# Substitutions in a minibinder against PduA

The starting design is an 84-residue minibinder that rests its N-terminal loop and first two helices against the propanediol utilization protein PduA from Vibrio. All structures here are computer models, and the effects on binding are predicted from them rather than measured.

Target sequence: MSVQSLGMIETVGLTAAIEAADAAIKSANIVLIGYELTKSNGVITVKFEGETSAVNTAISAGCAAVSRIGEVYSHKVVSRSDNETSDASYADDDVTLLV

Starting design: SKRRVFMSLKELAEALAEAMKEDGEEIATAAVRIMIRNLADQFDVDLEATIEQLKAMRPTTPDLSRAVSILIEAFEDEKEKRAA

Computed backbone of the complex, before any changes:
Amino acid sequence: MSVQSLGMIETVGLTAAIEAADAAIKSANIVLIGYELTKSNGVITVKFEGETSAVNTAISAGCAAVSRIGEVYSHKVVSRSDNETSDASYADDDVTLLV
Amino acid sequence: SKRRVFMSLKELAEALAEAMKEDGEEIATAAVRIMIRNLADQFDVDLEATIEQLKAMRPTTPDLSRAVSILIEAFEDEKEKRAA
Repeated sequence: MSVQSLGMIETVGLTAAIEAADAAIKSANIVLIGYELTKSNGVITVKFEGETSAVNTAISAGCAAVSRIGEVYSHKVVSRSDNETSDASYADDDVTLLV
Repeated sequence: SKRRVFMSLKELAEALAEAMKEDGEEIATAAVRIMIRNLADQFDVDLEATIEQLKAMRPTTPDLSRAVSILIEAFEDEKEKRAA
């Protein structure tokens, strides 16, 4: 069983976040987890998971796509090994957007 | 205390309204249609329930009202496509 990594791209604004996610999905074999809004600063975090190499490729593609139209606030990769899984974020229907 | 994966519908409408101001309505509308398609592909989205929740919202500004209308239309279009 391969190690799954969590990729995150933080962007300024919704349009940039969507472009980042779309490019990430098209560039690598990753699963989109979702979008999260940080209410205080308007930053939107795109989250996705996959094998570490796929996640790195997806982050590169997403950041490149955003750099043409907006701003990347940050990006991050979290490995899901036993030593690094204490702070995982996964899909849970605790907001009303989707079922 | 909670795992947050998705924006609420209110948060989404607010973000769309801001994107319409910053990037223009045409660009922002095209983007959210991409988002809805990608979400519907990745998850078992209850599009009908989502549309009902959007229609029940009480937007407080004209910009938010327009954003909600765009979202309703986009979700309705995606629902129709998936019913085919």

In the binder's loop, V5 and M7 form backbone hydrogen bonds with Y35 on a target strand. Helix 1 sets L12 and A15 against target L14. Helix 2 covers target I18 with A31, I34 and M35, while its N38 hydrogen-bonds to target D22. Each variant is built on the current lead, initially this design, and its substitutions are kept only if it is predicted to bind better.

## A31L, M35F and F43M

This variant is predicted to bind worse. L31 keeps the alanine's contacts with target T15 and I18 and also reaches E19. F35 stays against target I18 and Y35, and M43, just past helix 2, against target I33. With these contacts preserved, the cause is unclear.

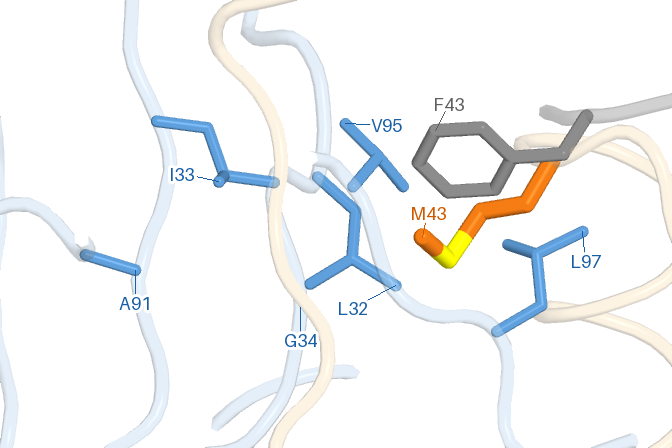
F43M near target L32, I33 and G34, with the old side chain gray, the new one orange and target residues blue. Here and below, any dashes link polar atoms that lie close in one sampled model; only those that persist from model to model count as bonds in the text.

## N38Y

Predicted binding is worse with tyrosine at this helix 2 position. Y38 still hydrogen-bonds to target D22 and touches I25, and binder L16 gains contact with target L14. The contacts show no defect, though the ring may fit less comfortably than a small amide.

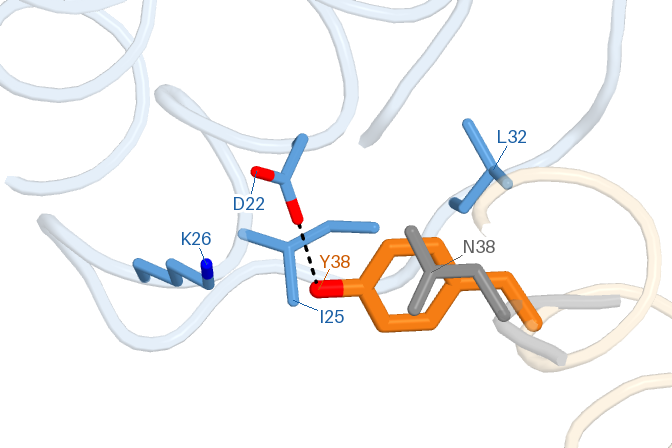
N38Y beside target D22, I25, K26 and L32.

## M35I and T50W

The pair is predicted to bind far worse, and no reliable bound arrangement emerges. M35 in the lead covers target I18 and Y35, while T50 in helix 3 only grazes target L97. Either the branched isoleucine or the bulky tryptophan could be responsible.

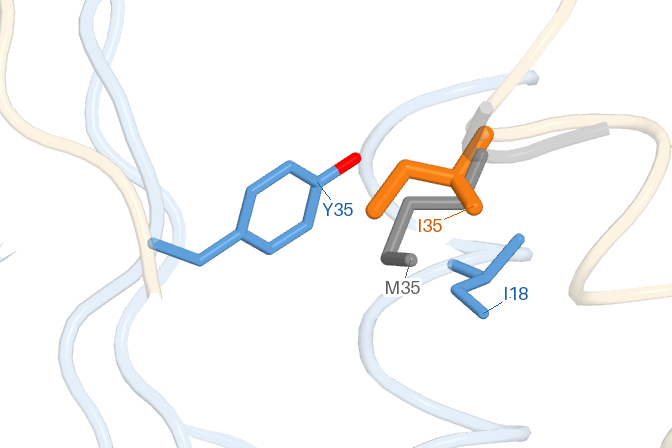
M35I with target I18 and Y35.

## L9P, F43H and T50V

Predicted binding is about the same. H43 trades the phenylalanine's contact with target I33 for a hydrogen bond to the target L32 backbone. Binder positions 9 and 50 lose their faint contacts with target L97, which may matter little.

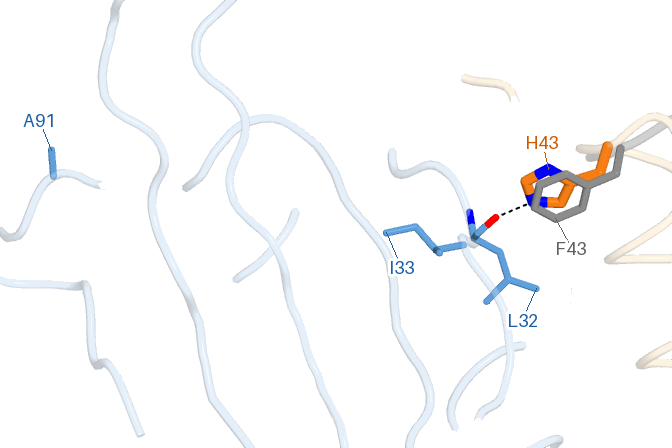
F43H near target L32, I33 and A91.

## R4P

Proline here leaves predicted binding essentially unchanged. R4 in the binder's loop brushes target E36 and V95, whereas P4 brushes target I33, D94 and V95. Neither side chain appears to carry much of the interface.

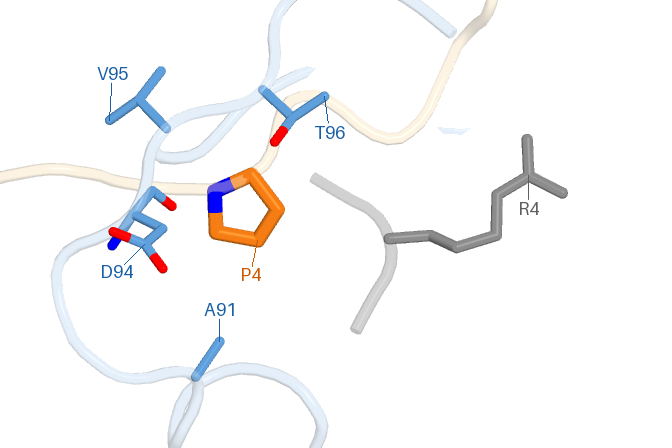
R4P near target D94 and V95, with the old binder overlaid on the new pose.

## E11R and L16F

This helix 1 variant is predicted to bind about as well as the lead. R11 lies against target L37 as the glutamate does, suggesting that this contact uses the side chain's carbon stem rather than its charge. Binder position 16 remains only lightly in touch with target L14.

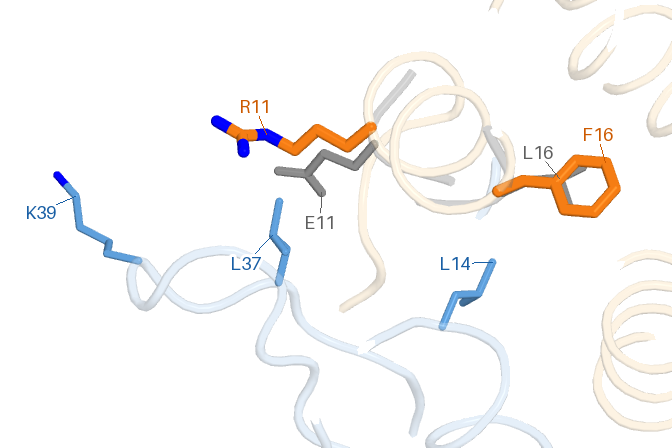
E11R and L16F with target L14, L37 and K39.

## V5L, L12H and L39F

Together these are predicted to bind worse. Binder position 5 loses its backbone hydrogen bond to target Y35, H12 only skims target L14, and F39 loses the leucine's slight contacts with target L32 and Y35. Polar histidine is plausibly a poor partner for a leucine, but any of these losses could contribute.

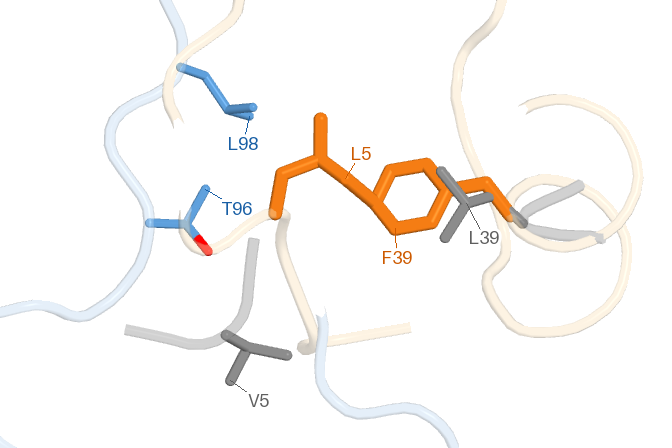
V5L and L39F near target T96 and L98, with the old binder overlaid on the new pose.

## R3V and A15F

The variant is predicted to bind worse. Binder position 3 moves from target Y90 to I33, and F15 extends beyond target L14 to L37, G42 and I44. Touching more residues need not help: the ring may crowd this patch, or the loop change may be costly.

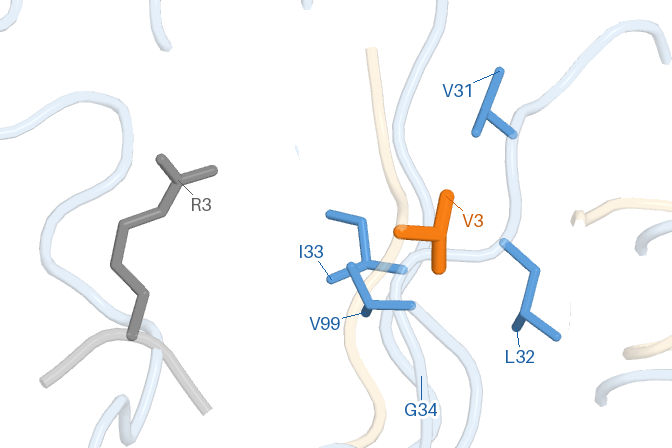
R3V near target I33 and G34, with the old binder overlaid on the new pose.

## L39M

Predicted binding hardly changes. In helix 2, methionine exchanges the leucine's light contacts with target L32 and Y35 for contact with L98, while binder M7 shifts from target L37 to I44. These nonpolar trades appear to balance.

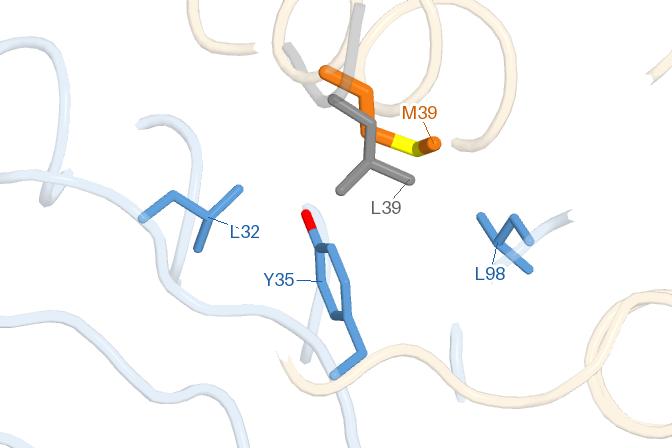
L39M with target L32, Y35 and L98.

## K2P, V5N and F6L

This loop variant is predicted to bind better and becomes the current lead. The backbone hydrogen bond to target Y35 passes from binder position 5 to 6. The new leucine lies against target E36, whereas the phenylalanine meets target I33, G34 and L98. Neither K2 nor P2 makes a steady contact. The loop may pair more comfortably with the strand in this register, though no single substitution can be credited.

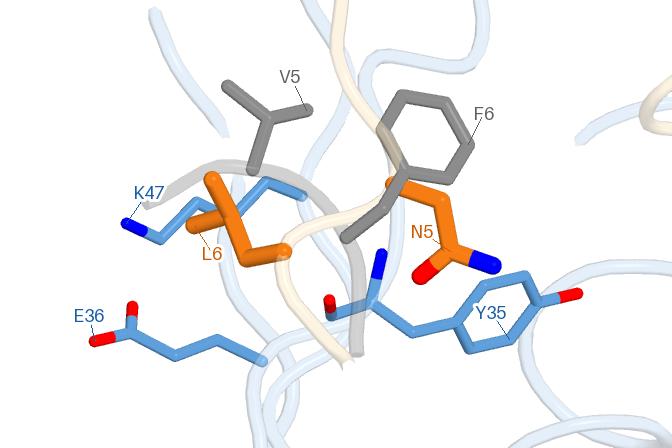
V5N and F6L near target Y35, E36 and K47, with the old binder overlaid on the new pose.

## V32M and M35W

Predicted binding is far worse. W35 retains contact with target I18 and Y35, and M32 settles against target L14, where valine only grazes L14 and I18. The contacts do not explain the drop, but the enlarged side chains may overfill the space under helix 2.

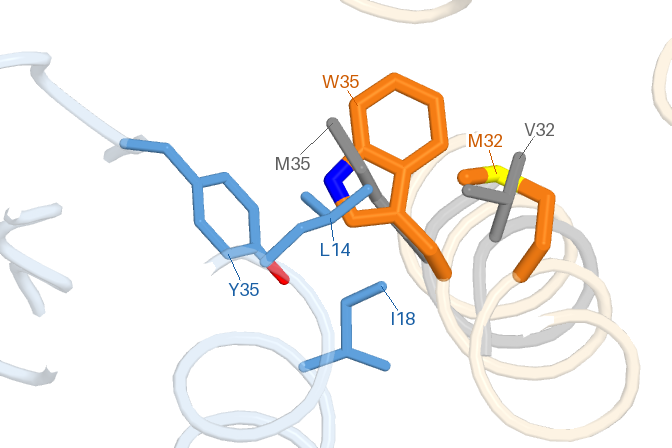
M35W and V32M with target L14, I18 and Y35.

## L6K, A15V and N38I

This variant is predicted to bind far worse, and the binder shifts. K6 turns to target D94, and binder positions 6 and 7 both lose their backbone bonds to target Y35. I38 touches target D22 but cannot hydrogen-bond to it through its side chain. V15 adds contacts with target L37 and I44, which apparently do not make up for the lost bonds.

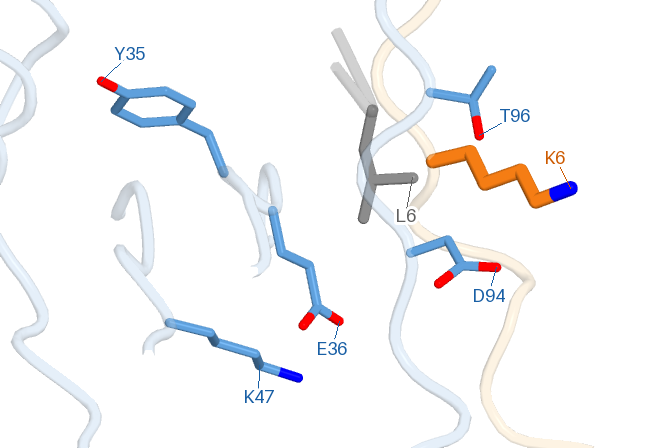
L6K near target Y35, E36 and D94.

## L6I, L12R and I34V

The combination is predicted to bind far worse, with no dependable placement on the target. In the lead, binder L6 pairs with target Y35, L12 meets target L14, and I34 covers target I18 and D22. Putting a charge against a nonpolar patch is a plausible cause, but it is not isolated.

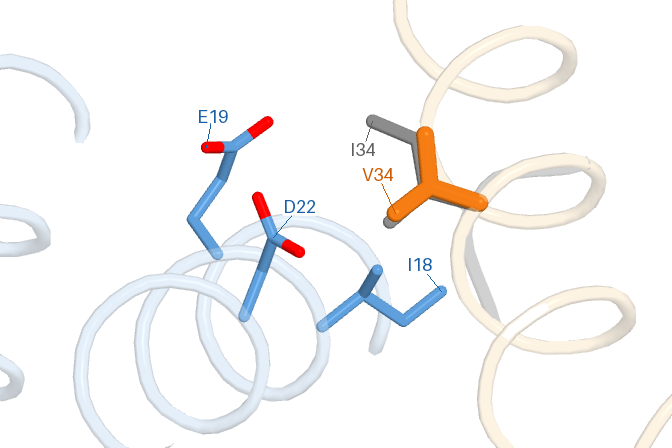
I34V near target I18, E19 and D22, with the variant overlaid on the earlier pose.

## D23E and F43H

The pair is predicted to bind better and is carried forward. H43 again hydrogen-bonds to the target L32 backbone, which a phenyl ring cannot do, while E23 in helix 1 gives up the aspartate's bond to target T15. Binder P2, N5 and L6 gain contacts with target I33, E36 and Y35, respectively. F43H also appears in an earlier neutral variant, so any benefit from it may depend on its companions.

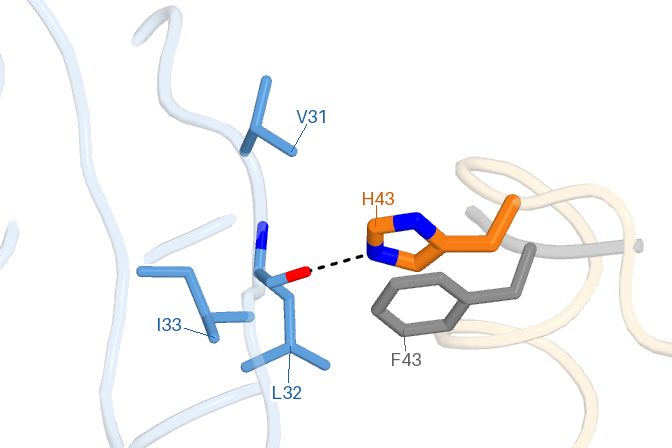
F43H beside target V31, L32 and I33.

## E14D, A31V and N38I

Predicted binding becomes far worse, and the complex cannot be modelled with confidence. In the lead, E14 has no steady contact, A31 sits against target T15 and I18, and N38 bonds to target D22. Crowding by V31 or loss of the amide seems likelier to matter than E14D.

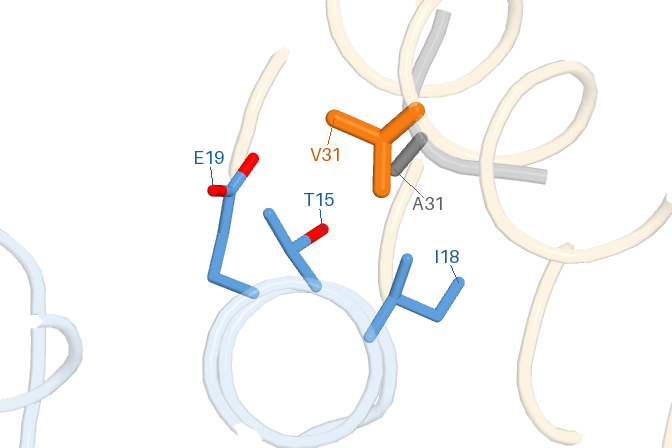
A31V near target T15, I18 and E19, with the variant overlaid on the earlier pose.

## Q42A

With alanine at the end of helix 2, the design is predicted to bind better and becomes the current lead. Q42 hydrogen-bonds to the backbone of target I30 and L32 and touches V31, whereas A42 only brushes target L32. Elsewhere, binder H43 gains a bond to the target I33 backbone, and binder E11 forms a salt bridge with target K39. Trimming one side chain may let the rest of the interface settle.

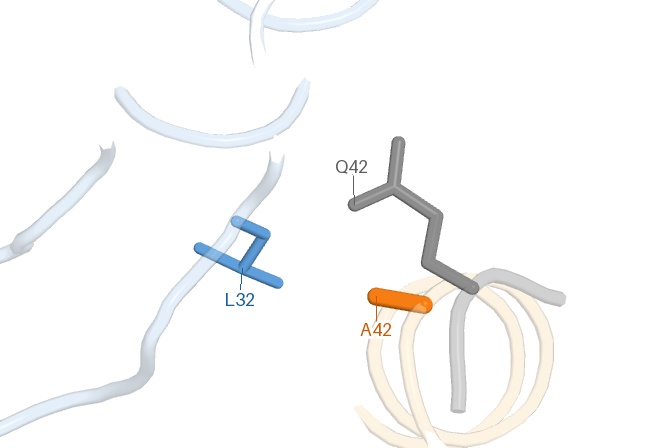
Q42A beside target L32, with the old binder overlaid on the new pose.

## N38Y

On this lead too, tyrosine is predicted to bind worse. The bond to target D22 survives and the binder gains contacts with target K47 and V99, but binder I34 loses touch with target D22. The repeated result suggests that size matters here as well as hydrogen bonding.

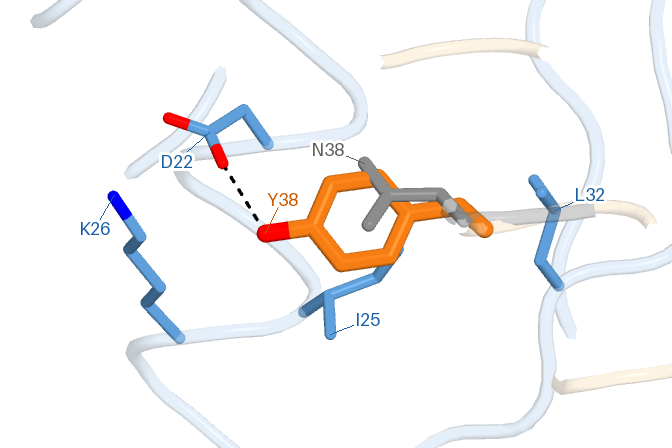
N38Y with target D22, I25, K26 and L32.

## E11Q, E14D and M35S

The variant is predicted to bind worse. Neutral Q11 keeps contact with target L37 but loses the salt bridge to K39, and D14 loses a faint contact with that same lysine. S35 still meets target I18 and Y35 and even hydrogen-bonds to the tyrosine. The missing charge or serine's smaller nonpolar surface may outweigh that bond.

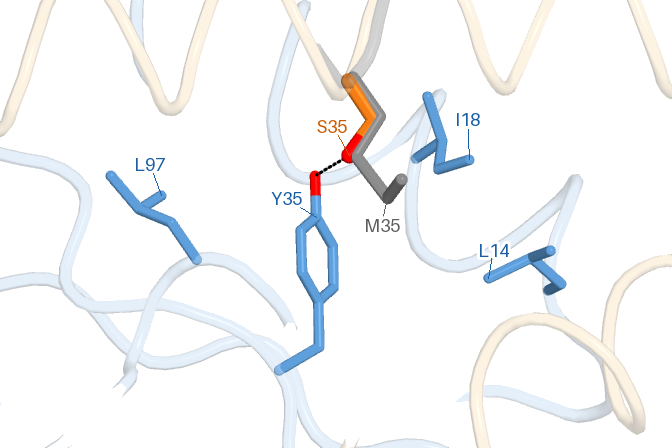
M35S near target L14, I18 and Y35.

## P2K and M7I

Predicted binding is worse, and the binder shifts. K2 loses the contacts that proline now makes with target L6, I33 and R80. I7 stays against target Y35 and L37 but exchanges I44 for L97, and the backbone bond to target Y35 passes to binder L6. Either substitution could be unseating the loop.

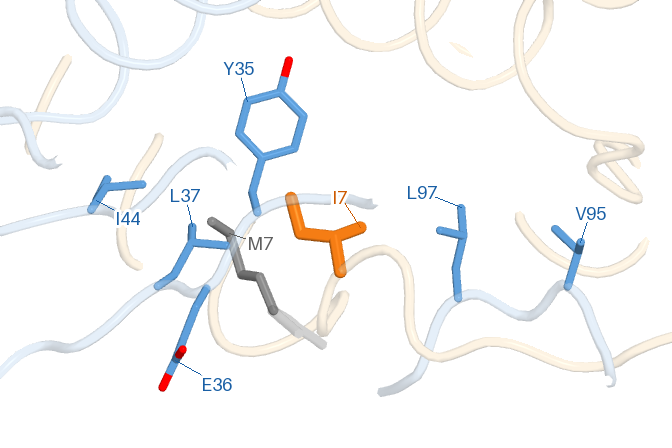
M7I near target Y35, L37, I44 and L97.

## The final design

The best design is the Q42A variant, which also carries K2P, V5N, F6L, D23E and F43H. It is predicted to bind far better than the start, and its interface is modelled with confidence.

Final sequence: SPRRNLMSLKELAEALAEAMKEEGEEIATAAVRIMIRNLADAHDVDLEATIEQLKAMRPTTPDLSRAVSILIEAFEDEKEKRAA

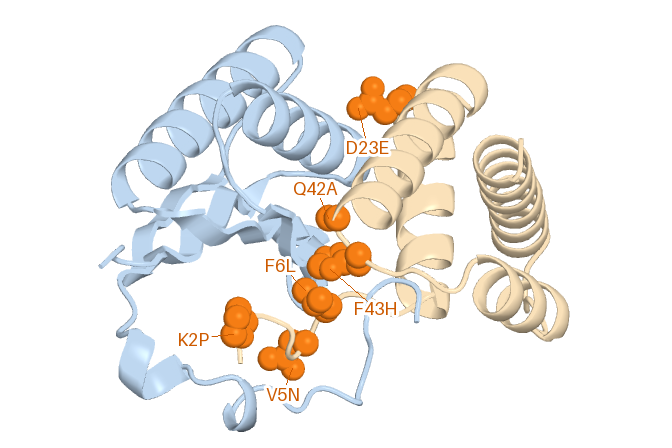
The final complex, with the target pale blue, the binder pale orange and side chains that differ from the start as orange spheres.

## What PduA wants from a binder

The predictions favor a loop that pairs its backbone with target Y35. In the final design M7 makes that bond and covers target L37 and I44, supported by binder P2, N5 and L6. They also favor modest nonpolar side chains over the target's helical patch: binder L12 and A15 against target L14, and binder A31, I34 and M35 around target I18.

Polar residues border this core. The favored binder has a compact amide, N38, bonding to target D22, with R37 adding a salt bridge to the same aspartate. Acidic E11 meets target K39, and H43, next to a small A42, bonds to the backbone of target L32 and I33.

The clearest substitution to avoid is N38Y, which is predicted to bind worse on its own in two backgrounds. Variants that replace M35, enlarge A15 or A31, make position 12 polar or carry N38I also fare worse, though these warnings all come from combined substitutions.